Client: How does a nanobody grip a site that mixes charged side chains, hydrophobic ones and exposed loop backbone? My target is a carrier domain-containing protein from Nitrospina sp., possibly just one domain of it.

Target: MSNVEIDREKIVSELIHFFQTEFPNPGIELTRTSDLPSLFLIDSLRVLTTVIHLEQQFGISLVESDINADIFQNIESLTNFVLTKLSTT

Starting nanobody: QVQLVESGGGSVQAGGSLRLSCAASGKISLIGTVGWFRQAPGKEREGVAALDTEDGSTYYADSVKGRFTVSLDNAKNTVYLQMNSLKPEDTALYYCAAKRKYIRGWTNPEAYKYWGQGTQVTVSA

In silico complex, binder last:
Amino acid sequence: MSNVEIDREKIVSELIHFFQTEFPNPGIELTRTSDLPSLFLIDSLRVLTTVIHLEQQFGISLVESDINADIFQNIESLTNFVLTKLSTT
Amino acid sequence: QVQLVESGGGSVQAGGSLRLSCAASGKISLIGTVGWFRQAPGKEREGVAALDTEDGSTYYADSVKGRFTVSLDNAKNTVYLQMNSLKPEDTALYYCAAKRKYIRGWTNPEAYKYWGQGTQVTVSA
């Protein structure tokens, strides 16, 4: 598949909505660069919940090596990861 | 992950009507758009109509506006193409296709990952 345009902004919006609704953190404005590990992904259960959401919502598969601090750092890094997975399948 | 099955094709005289059905199964929550495409002998596959499954928006090629209507029955996971006032130039193999969420546009066949087998529509003068 060569000439397909992925809507990056819809992915960003979905991810922001997910974190705001699944892991409410009143008083924090979630932006693309907000630090997810310190603000939202504070334990392994939340990381697992996020992995399941990514797989179900975007129809992608994660392997263990995908679950790392660089990818889960912020909305921007997660969006780039989702884009990459969608582009290669 | 998603299977699409068309039905309802056949032969009809000019001025007649047909309704095509596209039944979807599998992981249908991944689908953002269902599109109808057609291909006549010697021609390239072209977009006919599409429906956005999230907000219900519909889109039509200029050649079919006012004659064709696309609709969704959520209870049956089925998209219909109602084709009225049929013309000989509507003769083609009609395909139902599904595009995943987060993919832009409705007309580009390359954007659609899942395709049905096609159903023949033949319109006699």

Consultant: It has to repay each polar group for the water it displaces. Every structure and binding effect here is a computational prediction, not a measurement. Numbering runs sequentially along each chain, not by an antibody scheme.

Initially, CDR3 makes most contacts. Its Tyr102 and Arg104 pair backbone to backbone with target Asp7 and Glu5, while Ile103 rests on target Val4. Each step swaps binder residues in the template, our best design so far.

Client: Should p.Ala111Val go into affinity maturation?

Consultant: No, it is predicted to undermine binding. Ala111 in CDR3 only grazes target Val4, and the valine variant has no reliable pose, so the contacts leave the loss unexplained.

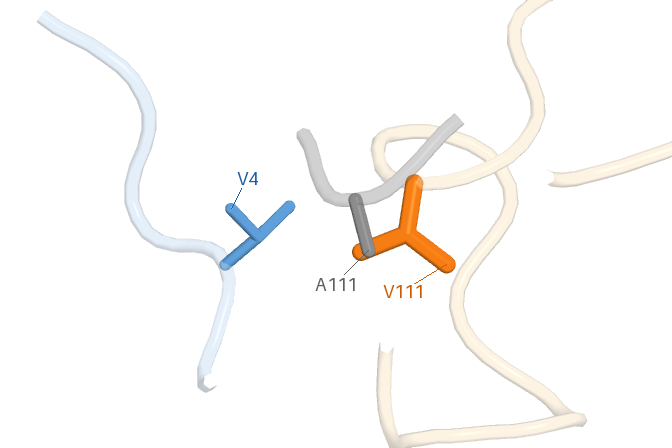
The p.Ala111Val swap beside target Val4, with the old side chain gray, the new one orange and the target blue. Only one of the repeated predictions is pictured each time, with dashes for its possible hydrogen bonds; a bond that most other predictions lack is treated as absent in the text.

Client: Does p.Arg100Asn + p.Tyr102Phe + p.Glu110Gln reduce affinity?

Consultant: No, predicted affinity rises, and this becomes the template. Phe102 loses tyrosine's hydrogen bond to target Gln57 but nestles among target Lys10, Ile11, Glu14, Gln57 and Phe58. Asn100 holds the target backbone at Phe58, releasing Gly59, and Gln110 stays peripheral. Binder Lys101 gains a backbone hydrogen bond to target Lys10. The less polar ring may suit this pocket, though no swap is isolated.

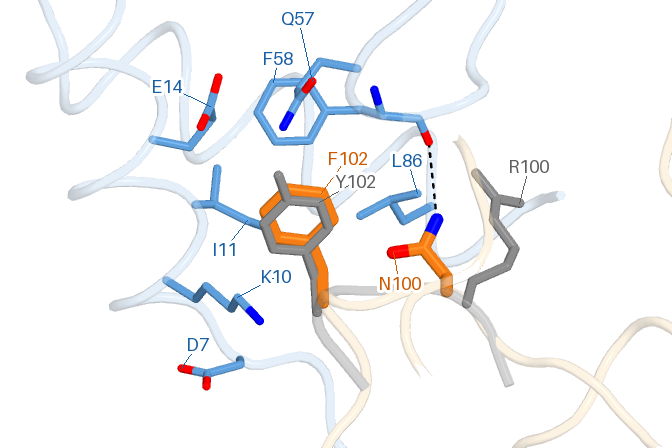
The p.Arg100Asn + p.Tyr102Phe swaps near target Lys10, Ile11, Gln57 and Phe58.

Client: Is p.Ser29Ala + p.Glu54Pro likely to harm binding?

Consultant: Yes, harm is predicted, and the pose becomes uncertain. Ser29 in CDR1 has no steady partner, but Glu54 in CDR2 forms a salt bridge with target Lys10. Proline removes that charge and may also distort the loop.

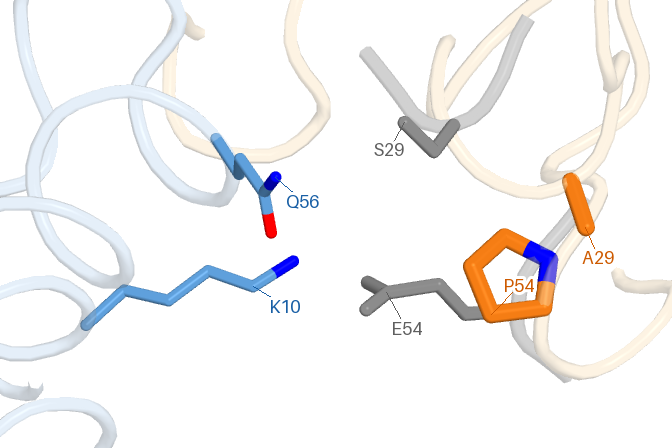
The p.Ser29Ala + p.Glu54Pro variant laid onto the earlier pose, with target Lys10 and Gln56.

Client: What would you expect p.Ile103Asn + p.Arg104Lys to do to binding?

Consultant: I expect a large weakening, and no dependable pose emerges. Asparagine puts a polar amide where isoleucine covers hydrophobic target Val4. Lysine keeps the charge but may not reproduce arginine's bridges to both target Glu5 and Asp7. Either could contribute.

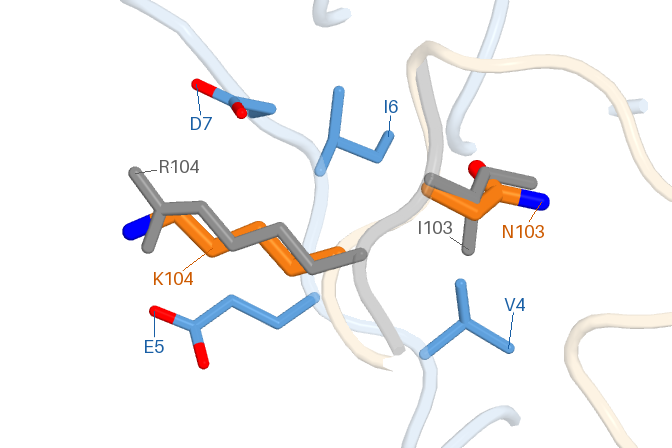
The p.Ile103Asn + p.Arg104Lys swaps along target Val4 through Asp7.

Client: Relative to the template, is p.Asn100Ser + p.Phe102Arg + p.Arg104Asn tighter or looser?

Consultant: Far looser in the prediction, with no settled placement. A charge replaces the ring against target Ile11 and Phe58, position 104 can no longer form salt bridges, and serine may not reach the target backbone that Asn100 holds. Their shares cannot be separated.

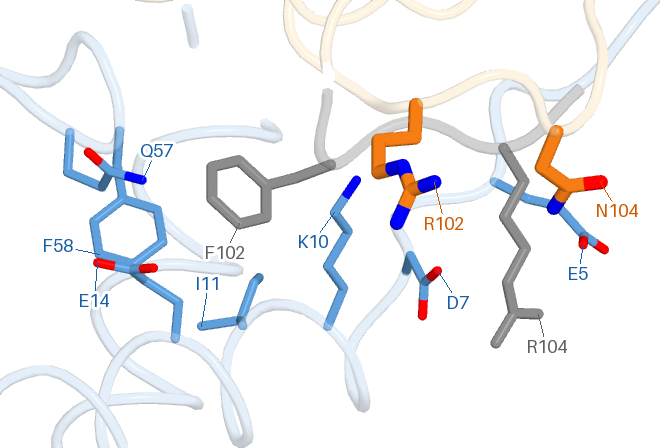
The p.Phe102Arg + p.Arg104Asn swaps laid onto the earlier pose, near target Glu5, Asp7, Ile11 and Phe58.

Client: With p.Lys101Arg, does the binder become less sticky?

Consultant: No, it is modelled as stickier and becomes the template. Arg101 keeps the backbone hydrogen bond to target Lys10 and adds a salt bridge with target Glu14, which plausibly outweighs sitting near that lysine's like charge. Neighbouring Phe102 trades contact with target Gln57 for Leu86.

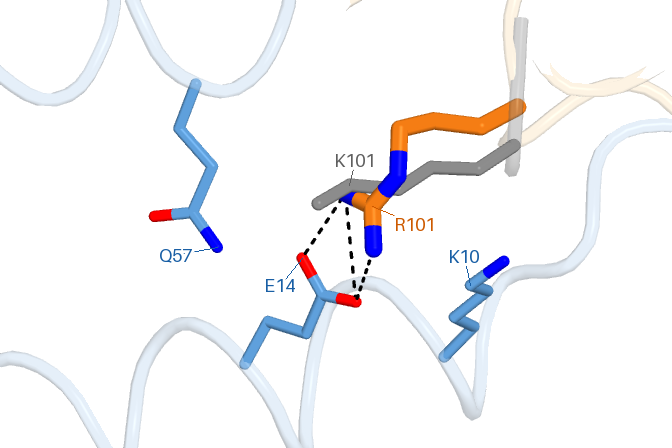
The p.Lys101Arg swap with target Lys10, Glu14 and Gln57.

Client: Does p.Phe102Tyr + p.Arg104Ser belong in affinity maturation?

Consultant: No, predicted binding falls sharply, leaving no trustworthy pose. Serine cannot replace arginine's salt bridge with target Asp7. Since the starting design accommodates Tyr102, I suspect the lost charge more than the restored hydroxyl.

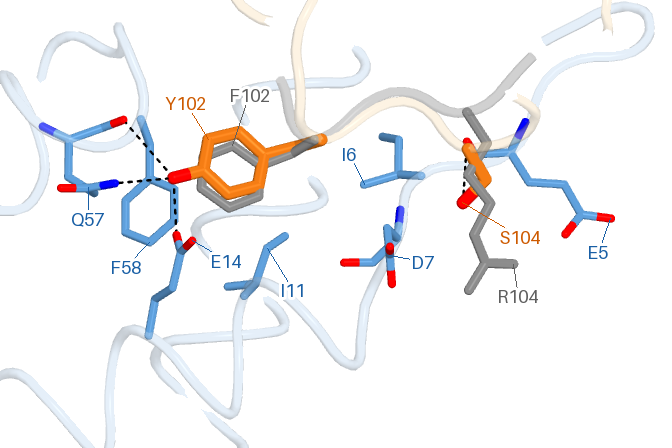
The p.Phe102Tyr + p.Arg104Ser swaps near target Glu5, Asp7, Ile11 and Phe58.

Client: Does p.Ser57Asn + p.Arg104Lys lower affinity?

Consultant: No, computed affinity is about the same, so the template stays. Position 57 in CDR2 has no lasting contact either way. Lys104 preserves the backbone pairing and bridges to target Glu5 instead of Asp7, suggesting that either cation can serve this acidic loop.

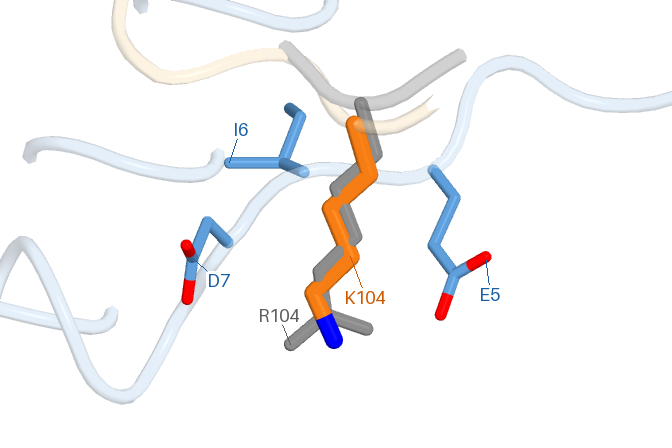
The p.Arg104Lys swap with target Glu5, Ile6 and Asp7.

Client: Is p.Asn100Gln + p.Arg101Lys likely to be harmful?

Consultant: Yes, very harmful by prediction, and the pose is unresolved. Returning to lysine gives up the arginine that reaches target Glu14, while glutamine's extra carbon may misplace the amide that bonds to target Phe58's backbone.

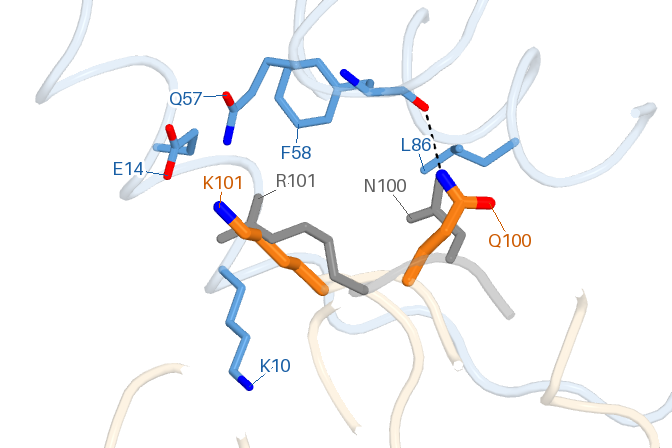
The p.Asn100Gln + p.Arg101Lys swaps near target Lys10, Glu14 and Phe58.

Client: What should p.Lys27His + p.Ile103Val do to binding strength, if anything?

Consultant: It is expected to strengthen it, and both swaps enter the template. In CDR1, His27 keeps lysine's contact with target Gln56 and adds a hydrogen bond to its backbone. The smaller Val103 still covers target Val4, and binder Leu30 gains contact with target Phe58. The new bond may help, but the credit belongs to the pair.

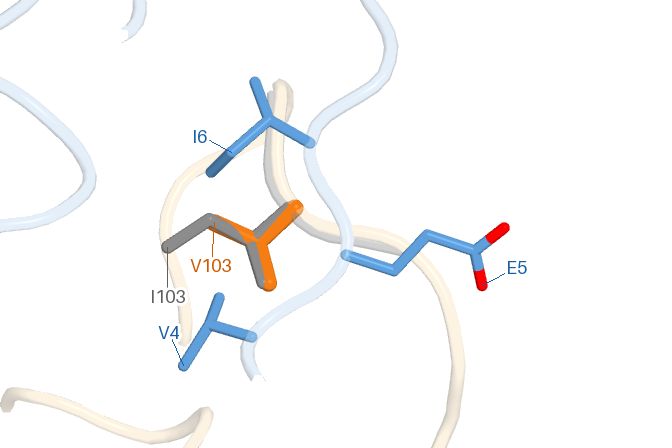
The p.Ile103Val swap beside target Val4, Glu5 and Ile6.

Client: Is p.Phe102Tyr + p.Val103Ile + p.Arg104Ile tighter or looser than that template?

Consultant: Looser, as modelled. Tyr102 adds hydrogen bonds to target Glu14 and Gln57, and Ile103 still meets target Val4. Ile104 keeps the backbone pairing but loses both salt bridges, while binder His27 loses its hydrogen bond and Leu30 leaves target Phe58. Those losses seem to outweigh the gains.

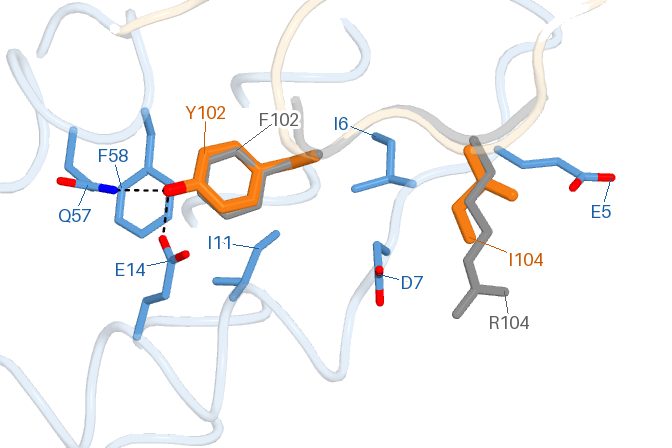
The p.Phe102Tyr + p.Arg104Ile swaps near target Glu5, Asp7, Glu14 and Gln57.

Client: Does p.Glu54Met + p.Arg104Lys make the binder less sticky?

Consultant: Yes, less sticky in the prediction. Neutral Met54 gives up the bridge to target Lys10, which pairs with binder Asp52 instead. Lys104 bridges only to target Glu5. Binder Asp55 approaches the like charge of target Glu14, and CDR1 loses contacts with target Gln56 and Phe58. As Lys104 is tolerated earlier, methionine is the likelier cause.

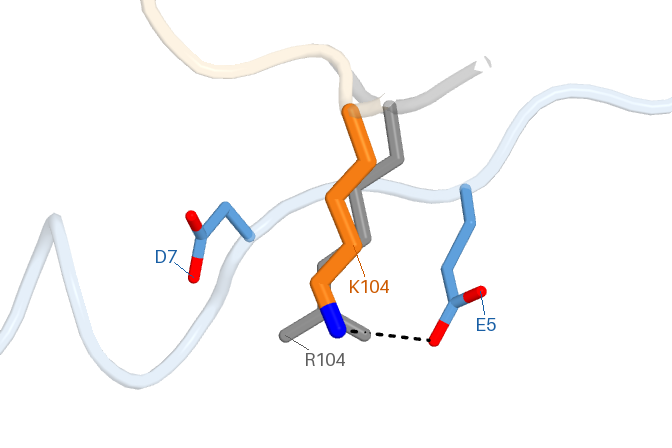
The p.Arg104Lys swap facing target Glu5 and Asp7.

Client: Should p.Arg101Ser + p.Val103Leu + p.Ala111Val go forward into maturation?

Consultant: No, modelled binding suffers. Ser101 is short and neutral, losing the bridge to target Glu14 and the bond to Lys10. Leu103 and Val111 both lean on target Val4, but the pose shifts and His27 leaves target Gln56. New bridges from binder Asp52 and Asp55 to target Lys10 apparently do not compensate.

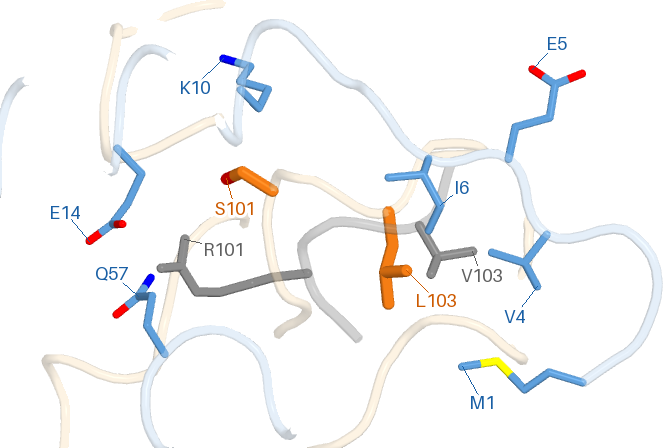
The p.Arg101Ser + p.Val103Leu swaps near target Val4, Lys10 and Glu14.

Client: Does p.Arg104His reduce affinity for the target?

Consultant: Yes, predicted affinity drops steeply. Histidine retains the backbone pairing and still lies against target Glu5 and Asp7, but it is mostly uncharged at neutral pH and bridges to neither. This lone swap is good evidence that positive charge matters here.

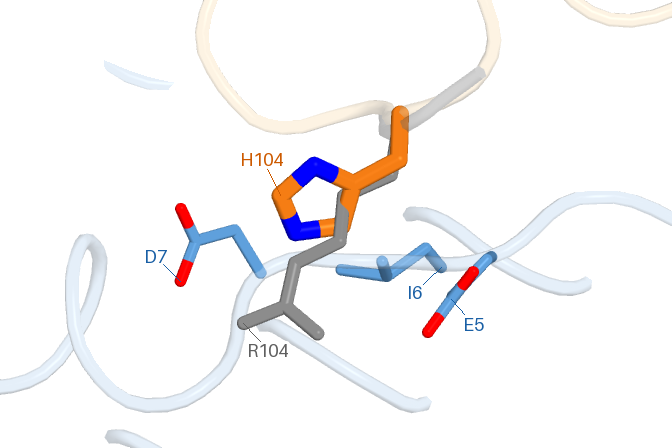
The p.Arg104His swap with target Glu5, Ile6 and Asp7.

Client: Is p.Leu30Phe + p.Phe102Val likely to hurt?

Consultant: Yes, weaker binding is predicted. Val102 keeps the backbone pairing but no longer reaches target Glu14 or Leu86, probably underfilling the pocket. Phe30 adds contact with target Gln57, and binder Ser29 bonds to target Gln56's backbone, seemingly without making up the difference.

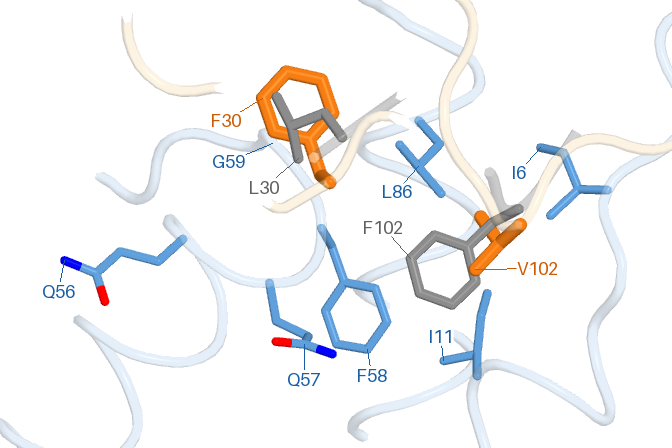
The p.Leu30Phe + p.Phe102Val swaps near target Ile11, Gln57, Phe58 and Leu86.

Client: What effect would you expect from p.Val103Glu?

Consultant: I expect much weaker binding, with no convincing pose. Valine offers target Val4 a hydrophobic partner. Glutamate would be costly to bury there and may be repelled by target Glu5 and Asp7.

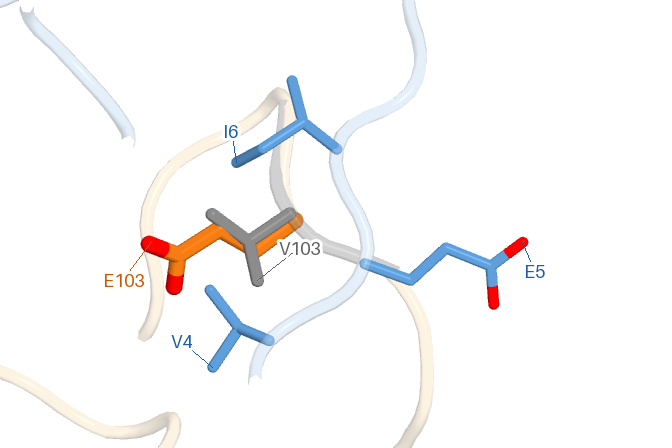
The p.Val103Glu swap beside target Val4, Glu5 and Ile6.

Client: Against the template, is p.Glu54Arg a tighter or looser binder?

Consultant: Looser, by computation. Arg54 hydrogen-bonds to target Gln57, but reversing the charge removes the bridge to target Lys10, and CDR1 loses contacts with target Gln56 and Phe58. With the proline and methionine variants, this suggests a preference for an acid here.

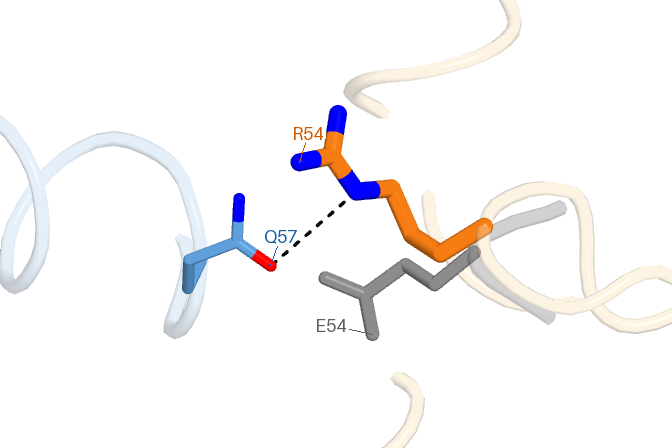
The p.Glu54Arg swap near target Gln57, with the old binder laid onto the new pose.

Client: With p.Leu30Val + p.Arg104Lys, is the binder less sticky?

Consultant: No, it is predicted to be stickier and becomes the template. Val30 keeps contact with target Gly59 but leaves Phe58, and Lys104 keeps the bridge to target Glu5 but not Asp7. Binder Ser29 and Arg101 gain hydrogen bonds to the target backbone at Gln56 and Gln57, respectively. The smaller valine may let the loops settle, though its effect is not isolated.

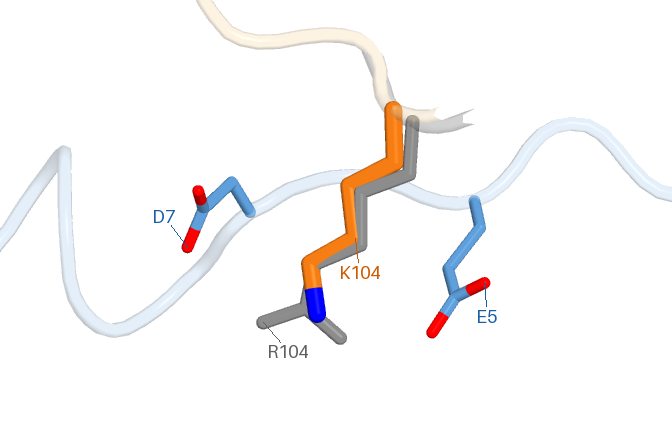
The p.Arg104Lys swap alongside target Glu5 and Asp7.

Client: Should maturation include p.Val30Thr + p.Lys104Met + p.Ala111Phe?

Consultant: No, computed binding is far weaker. Met104 keeps the backbone pairing but has no charge for target Glu5. Polar Thr30 leaves target Gly59, and binder His27 and Ser29 lose their bonds to target Gln56. Phe111 meets target Val4, as alanine already does. Lost charge and a loosened CDR1 may both contribute.

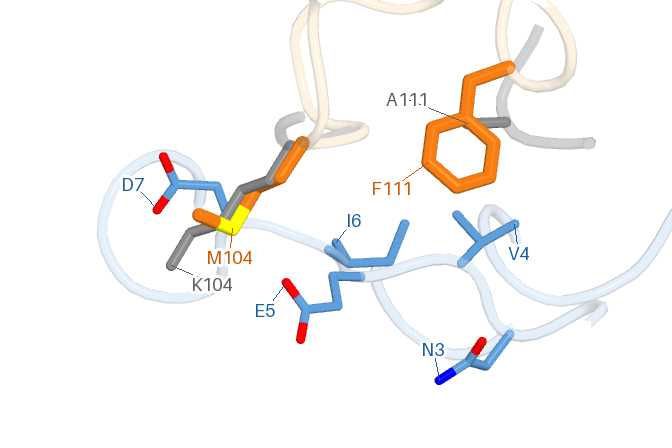
The p.Lys104Met + p.Ala111Phe swaps along target Asn3 through Asp7.

Client: Which design is best overall?

Consultant: The template carrying p.Lys27His + p.Leu30Val + p.Arg100Asn + p.Lys101Arg + p.Tyr102Phe + p.Ile103Val + p.Arg104Lys + p.Glu110Gln. It is predicted to bind far better than the start, with a confidently modelled interface.

Final sequence: QVQLVESGGGSVQAGGSLRLSCAASGHISVIGTVGWFRQAPGKEREGVAALDTEDGSTYYADSVKGRFTVSLDNAKNTVYLQMNSLKPEDTALYYCAAKNRFVKGWTNPQAYKYWGQGTQVTVSA

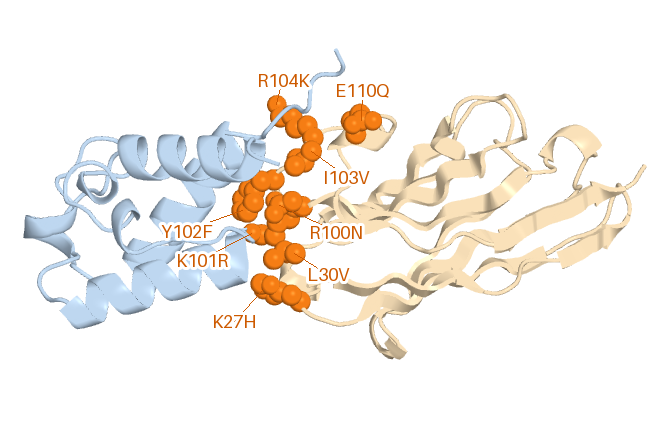
The whole final complex, with the target pale blue, the binder pale orange and side chains that differ from the start as orange spheres.

Client: So what does this target want from a binder?

Consultant: The predictions favor a CDR3 that pairs with the target backbone at Glu5 and Asp7 and matches each side chain to its surroundings. That means arginine at 101 for target Glu14, phenylalanine at 102 against target Ile11, Phe58 and Leu86, a compact hydrophobe at 103 on target Val4, and lysine or arginine at 104 for the acidic loop.

Around that core, they favor Glu54 opposite target Lys10, with His27, Ser29 and Asn100 bonding to the target backbone at Gln56 and Phe58, and Val30 against target Gly59.

They disfavor an uncharged 104, a polar 103, losing the acid at 54, and a small or charged 102. Many of these preferences rest on combined swaps, so the clearest evidence comes from the single ones, notably at 54, 101, 103 and 104.